The target is S-adenosylmethionine decarboxylase proenzyme from an Anaerolineae bacterium.

Target sequence: MIFHHTQSIMGKHAIIDLSGCDSDIMRDRESILERLKQAAQIAKVTVVGHFEHYFSPEGYSAVLVLEESHLSIHTWPEYRYISLDLYSCNLETDFDAVEQFLAQEFKATTVESQLLKRKFSPTPVSAPVSLVQRLMGRRC

Starting nanobody, numbered sequentially rather than by an antibody scheme: EVQLQASGGGLVQAGGSLRLSCAASRSIASFSLLGWYRQAPGKQRELVASILSNGKAYYPDSVKGRFAISRDNAENTVYLQMNSLKPEDTAVYYCNTRDSDREHFWGQGTQVTVSS

Folding the sequences together gives this model.
Amino acid sequence: MIFHHTQSIMGKHAIIDLSGCDSDIMRDRESILERLKQAAQIAKVTVVGHFEHYFSPEGYSAVLVLEESHLSIHTWPEYRYISLDLYSCNLETDFDAVEQFLAQEFKATTVESQLLKRKFSPTPVSAPVSLVQRLMGRRC
Amino acid sequence: EVQLQASGGGLVQAGGSLRLSCAASRSIASFSLLGWYRQAPGKQRELVASILSNGKAYYPDSVKGRFAISRDNAENTVYLQMNSLKPEDTAVYYCNTRDSDREHFWGQGTQVTVSS
């Protein structure tokens, strides 16, 4: 069996920085989870669970666990800044629609983002590729 | 890799209009998000418009109602129509897209100068 040393893309990971956000919207921390659920629906990913943390006196973090991925948010209202990341092993995930939606929701004046390919390079071994994919347990 | 070429800048009087164009070296149909940014000297680069492949556009409040982004996939071109220009719109304007594990491809900028 011959493995090619081509990279297998396991997923894509969007790293998104929103700056100049509306601090009143950011301080409405109780609404943020619903906005993230809407972003997940736009991304065509499924939320299976979440965890939130409210910082004193302000600031908010959450992680949404998705079917085969995650969406996270961290807010700094004092800097009008939000960091987000969306990892999805579904390559049809609409990362750009999520980026635009969240920029709109928080009224960002600056958006910086990267889309990283998450890859594995198969080691030259005798194991079949289908067995490796099965052992990783991914539905993507 | 995508080559982006922005054009259409120039000198215009306050209240005037300009239309910027950004031509891509390959089909933009595969890019789901295209955008225009601007940067004035000594300031951070800021988003002025973005557009999804379905035509949905976003504008920050500073330009909303005055600027319009559009895309023409047949011509591989993104446009920015700028109306009711103000001196504070003076900046170098850049177009961009996201199409790799790098965050964006950027065109060379085009200078827009709005005189009062």

All structures and binding effects described here were predicted by computation, not measured in a lab.

## Trial 1: Ser32 and Glu103

In the nanobody, Ser32 went to His in CDR1 and Glu103 to His in CDR3. Ser32 had hydrogen-bonded to and rested against target Asp96, while Glu103 had no stable contact.

The pair was predicted to be neutral, so the starting design remained the reference. His32 lay against target Asp94 and Asp96 and bonded to Asp94, and His103 made no lasting contact. Nanobody Arg102 gained salt bridges to target Asp96 and Glu99 and touched Gln114, but these brought no evident net benefit.

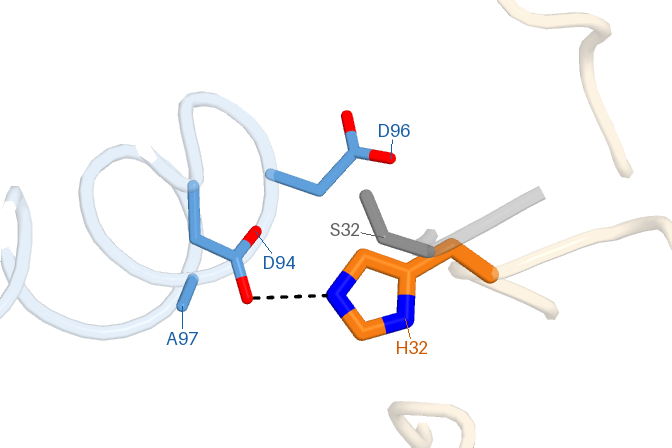
Ser32 to His near target Asp94, Asp96 and Ala97, with the old side chain gray, the new one orange and target residues blue. Throughout, dashed lines are the polar contacts of just the one model drawn; a bond that most other predictions lack is treated as absent in the text.

## Trial 2: Lys56, Tyr58 and Arg98

The mutations were Lys56 to Val and Tyr58 to Asn in CDR2, plus Arg98 to Thr in CDR3. The Lys56 backbone had bonded to target Gln100. Tyr58 had covered Gln100, Ala103 and Gln104 on a target helix and bonded to the Ala108 backbone. Arg98 had formed salt bridges with target Asp96 and Glu99.

This variant came out far behind in the prediction and was dropped. It had no reliable binding pose. Losing both an aromatic ring and a complementary charge was a plausible cause, though no single mutation could be blamed.

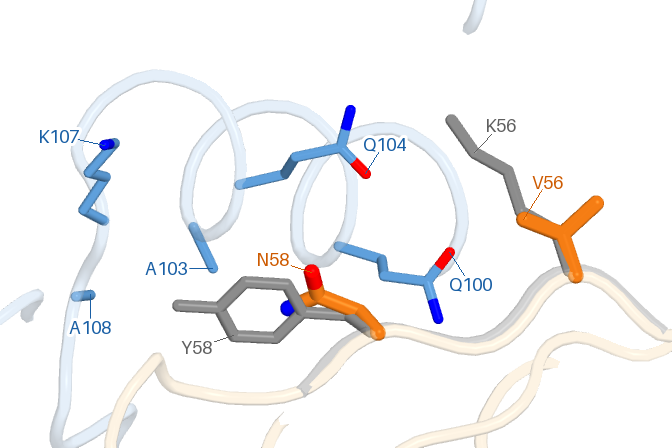
Tyr58 to Asn and Lys56 to Val, overlaid on the reference pose near target Gln100, Ala103, Gln104 and Ala108.

## Trial 3: Ser32 and Arg102

Ser32 was changed to Thr, and Arg102 in CDR3 to Trp. Ser32 had its hydrogen bond and packing with target Asp96, whereas Arg102 only grazed target Leu115.

The combination was computed to be strongly favorable and became the reference. Trp102 settled against target Ala14, Ile16, Ser113, Gln114 and Leu115 on the strands and Phe95, Asp96 and Glu99 on the helix, also hydrogen-bonding to Asp96. Thr32 kept the Asp96 bond, although it and neighboring Leu33 no longer packed there. Burying an indole in this partly hydrophobic pocket probably drove the gain, but the two mutations were not separated.

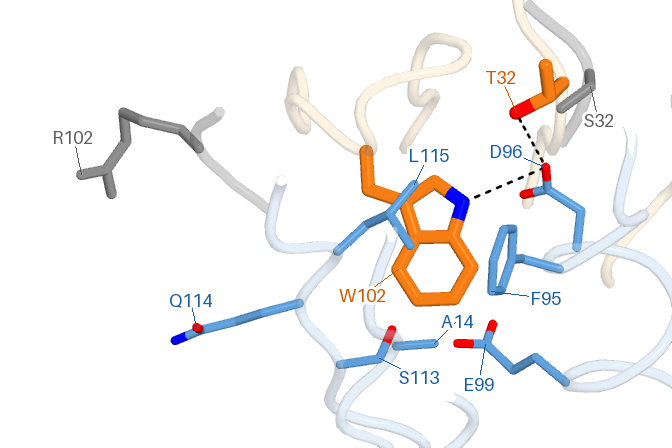
Arg102 to Trp and Ser32 to Thr, with the old binder overlaid on the new pose, near target Ala14, Phe95, Asp96, Glu99 and Leu115.

## Trial 4: Trp102

Next came Trp102 to Leu, at the residue lodged between the target's helix and strands and bonded to Asp96.

The mutation was predicted to be severely deleterious, and Trp stayed. No convincing pose emerged. Leucine is hydrophobic too, so the pocket seemed to need more than that, perhaps the indole's broad face, its hydrogen-bonding NH, or both.

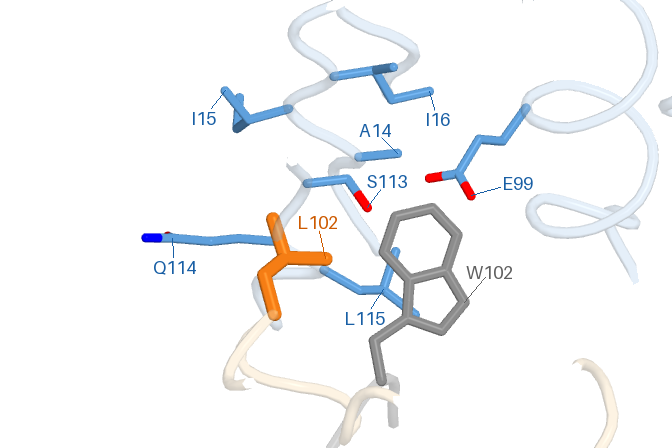
Trp102 to Leu, overlaid on the reference pose near target Ala14, Ile16, Glu99, Ser113 and Leu115.

## Trial 5: Ser50

Ser50 in CDR2 became Asp. The serine had bonded to target Gln100 through both backbone and side chain.

Asp came out ahead in the prediction and joined the reference. It kept only the side-chain bond, so the contacts alone did not explain the gain. Possibly a carboxylate accepted a hydrogen bond from the glutamine amide better than a hydroxyl did.

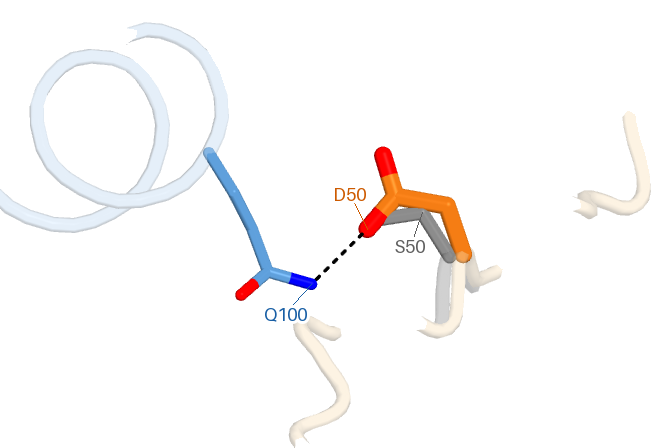
Ser50 to Asp beside target Gln100.

## Trial 6: Leu52, Lys56 and Ala57

Three CDR2 mutations came together: Leu52 to Ile, Lys56 to Ser and Ala57 to Thr. Leu52 had leaned on target Asp96, Ala97 and Gln100. In the reference, Lys56 bonded to Gln104 and, through its backbone, to Gln100, which Ala57 just brushed.

The set was predicted to be beneficial, and all three were carried forward. Ile52 touched the same residues as Leu had, and Thr57 only skimmed target Gln100 and Gln104. Ser56 kept the backbone bond and traded the Gln104 bond for another to Gln100. A short polar side chain may have suited that glutamine, but the credit belonged to the group.

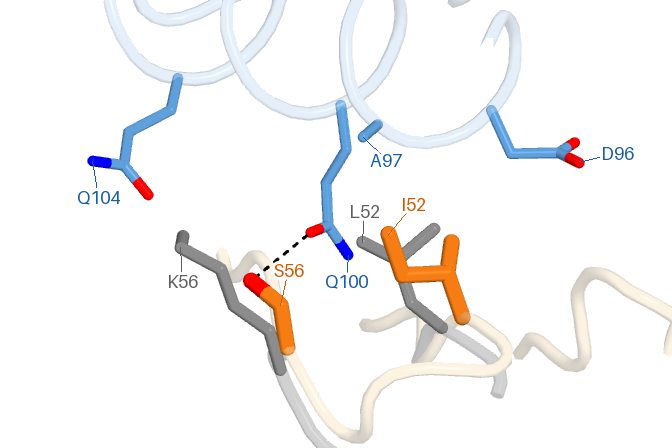
Leu52 to Ile and Lys56 to Ser near target Asp96, Ala97, Gln100 and Gln104.

## Trial 7: Tyr58

Tyr58 to Phe removed a single hydroxyl. The tyrosine had lain over target Gln100, Ala103 and Gln104, bonding in this reference to the backbones of both Ala103 and Ala108.

The change was computed to be unfavorable and was not kept. Phe preserved the packing but lost both hydrogen bonds, suggesting that the hydroxyl helped anchor the ring where the helix runs into a loop.

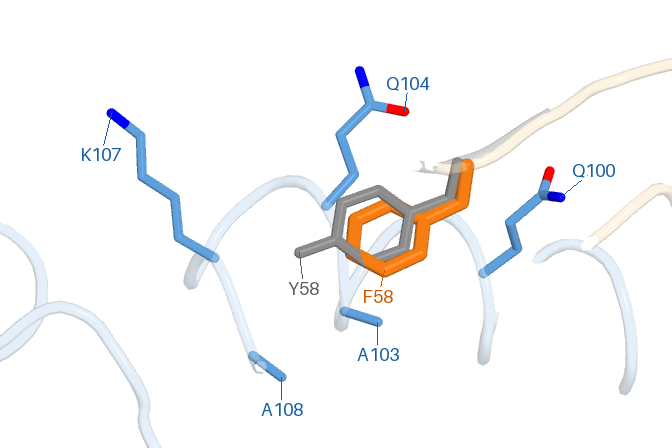
Tyr58 to Phe near target Gln100, Ala103, Gln104, Lys107 and Ala108.

## Trial 8: Ser56 and Ser100

Ser56 to Leu was paired with Ser100 to Asp in the nanobody's CDR3. Ser56 had bonded to target Gln100 through backbone and side chain, while Ser100 sat at the fringe of target Lys12 and Leu115.

In the prediction the pair came out behind, leaving the reference unchanged. Leu56 retained just the backbone bond, and Asp100 formed no salt bridge with Lys12. The missing serine hydroxyl at 56 was a likely cause, though Asp100 may have contributed.

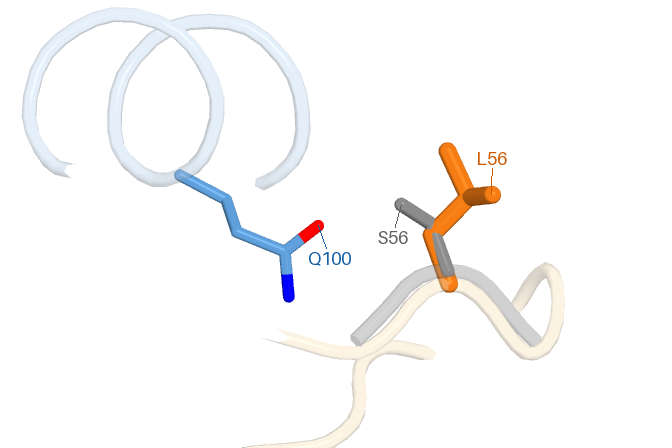
Ser56 to Leu beside target Gln100.

## Trial 9: Thr57

Thr57, which had only slight contact with target Gln100 and Gln104, was mutated to Lys.

The predicted effect was neutral, and the reference kept Thr. Lys made the same glancing contacts, so this side chain probably sat too far toward the edge for length or charge to matter much.

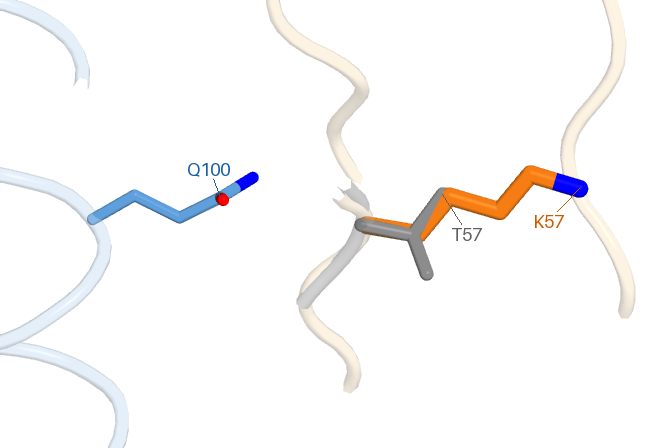
Thr57 to Lys near target Gln100.

## Trial 10: Asp50

Asp50, hydrogen-bonded to target Gln100, was returned to Ser.

This reversion was predicted to be deleterious, so Asp remained. Ser50 still bonded to Gln100, but nanobody Ser56 lost its side-chain bond to that residue. Asp50 may therefore have helped position the glutamine for other partners, in keeping with its advantage in trial 5.

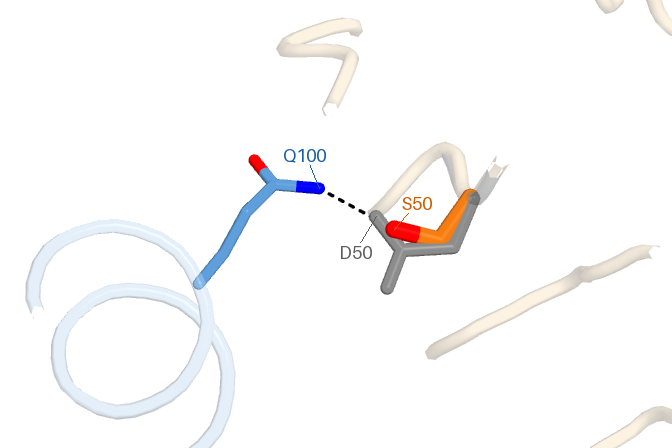
Asp50 to Ser beside target Gln100.

## Trial 11: Ser100 and Trp102

Nanobody Ser100 to Trp and Trp102 to Leu shifted the tryptophan along CDR3. Ser100 had scarcely reached target Lys12 and Leu115, while Trp102 had filled the pocket between helix and strands.

Computed to be highly unfavorable, the variant was set aside. Its pose could not be placed reliably. Leu102 alone had done the same, so the result showed only that a nearby Trp failed to compensate.

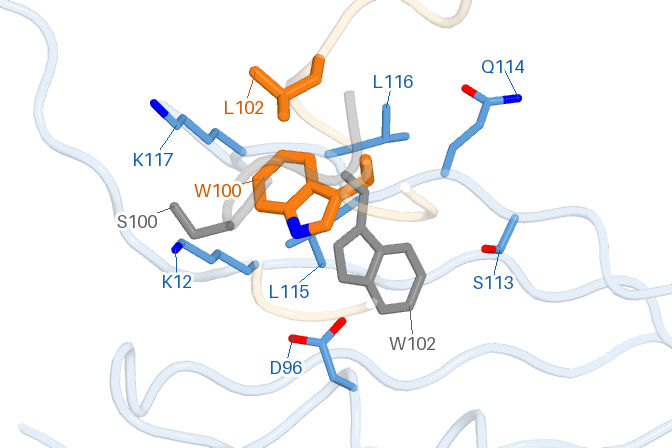
Trp102 to Leu and Ser100 to Trp, overlaid on the reference pose near target Lys12, Asp96, Leu115 and Lys117.

## Trial 12: Tyr58

Tyr58 to Gly removed the whole side chain, which had covered target Gln100, Ala103 and Gln104 and bonded to the Ala103 and Ala108 backbones.

Gly came out behind in the prediction, and Tyr was retained. Only faint contacts with Gln100 and Gln104 survived. Since Phe had also fallen short, the ring and hydroxyl probably worked as a unit, although the nanobody could still dock without them.

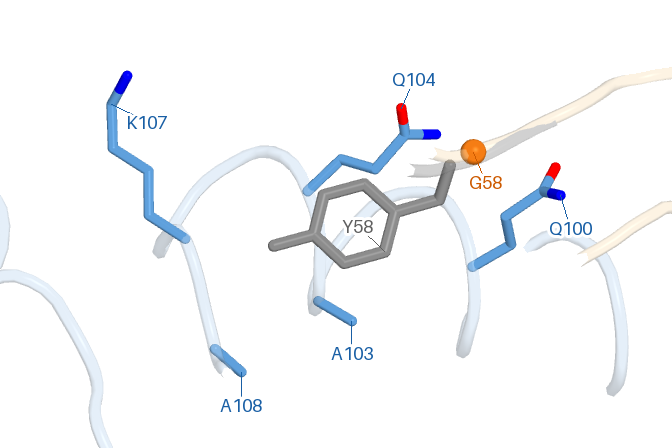
Tyr58 to Gly near target Gln100, Ala103, Gln104, Lys107 and Ala108.

## Trial 13: Asp101

Asp101 in CDR3 was replaced with Ala. It had formed a salt bridge with Lys117 on a target strand.

The prediction was strongly unfavorable, and the reference stood. No dependable pose was found. Alanine could not pair with the lysine, and losing that link may also have loosened the loop that presents Trp102.

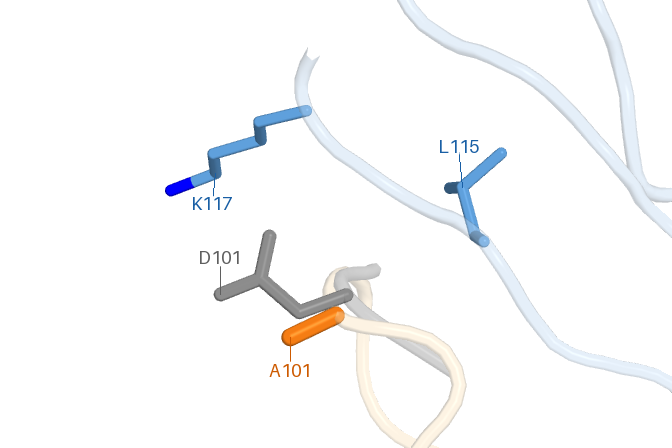
Asp101 to Ala, overlaid on the reference pose near target Leu115 and Lys117.

## Trial 14: Asp50 and Tyr58

Asp50 to Tyr was combined with Tyr58 to Phe. Both original residues had engaged target Gln100, Asp50 by a hydrogen bond and Tyr58 by packing, alongside its contacts with Ala103, Gln104 and Ala108.

The pair came out well behind in the prediction and was discarded. Tyr50 merely brushed target Glu99, and Phe58 touched only Ala103 and Gln104. Nanobody Ser56 lost both bonds to Gln100, although the Thr57 backbone gained one. Phe58 alone had cost less, suggesting that the bulky Tyr50 disrupted the network around the glutamine.

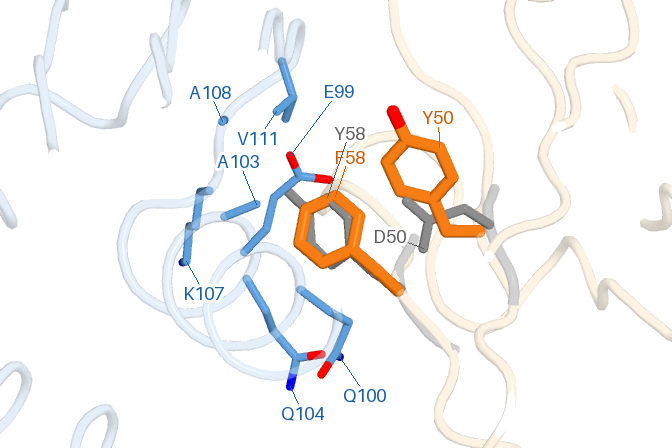
Asp50 to Tyr and Tyr58 to Phe near target Glu99, Gln100, Ala103, Gln104 and Ala108.

## Trial 15: Ile52 and Trp102

Ile52 went back to Leu, and Trp102 went to Pro. Ile52 had rested on target Asp96, Ala97 and Gln100, and Trp102 had occupied its pocket beside Phe95.

Together they were predicted to be very deleterious, and neither was adopted. The complex had no well-defined pose. Leu52 had been tolerated earlier, making Pro102 the likelier cause, since proline is small, has no NH to donate and constrains the backbone.

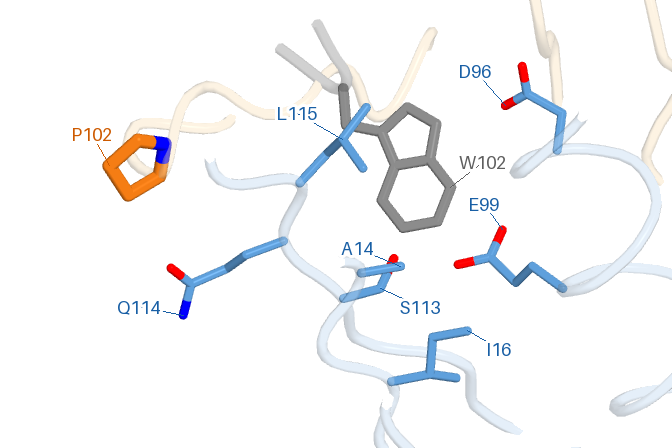
Trp102 to Pro, overlaid on the reference pose near target Ala14, Ile16, Asp96, Glu99 and Leu115.

## Trial 16: Tyr58, Ser100 and Asp101

The nanobody received Tyr58 to Thr, Ser100 to Lys and Asp101 to Asn. Tyr58 had gripped the target's helix and adjoining loop, Ser100 had grazed target Lys12 and Leu115, and Asp101 had paired with target Lys117.

The trio was computed to be markedly unfavorable and was rejected. Again there was no trustworthy pose. The ring at 58 and the negative charge at 101 were both gone, and Lys100 added positive charge near two target lysines. Any of these could have contributed.

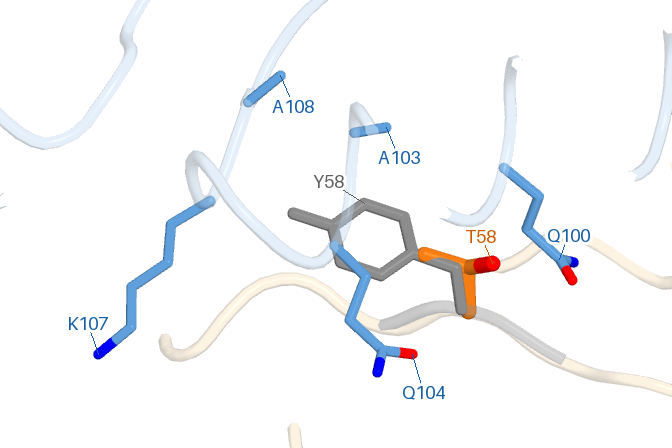
Tyr58 to Thr, overlaid on the reference pose near target Gln100, Ala103, Gln104 and Ala108.

## The final design

The best design was the one from trial 6, which came out far ahead of the start with a confidently predicted interface. It carried Ser32 to Thr, Ser50 to Asp, Leu52 to Ile, Lys56 to Ser, Ala57 to Thr and Arg102 to Trp.

Final sequence: EVQLQASGGGLVQAGGSLRLSCAASRSIASFTLLGWYRQAPGKQRELVADIISNGSTYYPDSVKGRFAISRDNAENTVYLQMNSLKPEDTAVYYCNTRDSDWEHFWGQGTQVTVSS

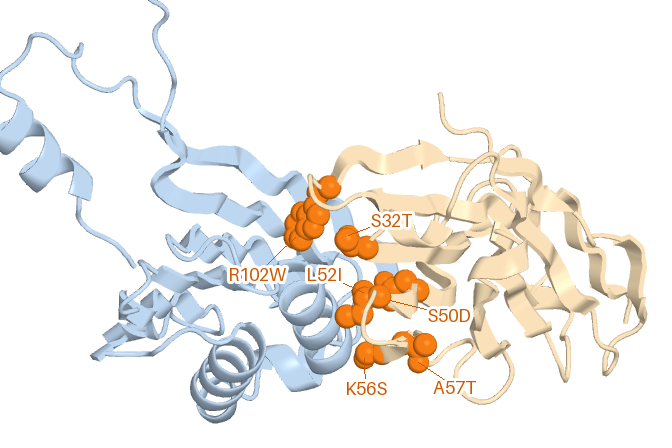
The final complex, with the target pale blue, the nanobody pale orange and side chains that differ from the start as orange spheres.

The predictions favored a CDR3 with Trp102 between the target's helix and strands, and acidic Asp101 facing target Lys117. Around target Gln100 they favored Asp50 and, less certainly, a small polar Ser56. Tyr58 supplied both a ring for the helix surface and a hydroxyl for the target backbone, while position 57 accepted Thr or Lys.

Other contacts were present but never tested alone. Arg98 paired with target Asp96 and Glu99, Thr32 bonded to Asp96, and Ile52 lay against the helix. In the framework, Tyr37, Arg45 and Leu47 bonded to the target strand from Thr109 to Val111, and Asp61 paired with target Lys107.

The predictions argued against shrinking Trp102, neutralizing Asp101, removing the Tyr58 hydroxyl, or putting a bulky ring at nanobody position 50.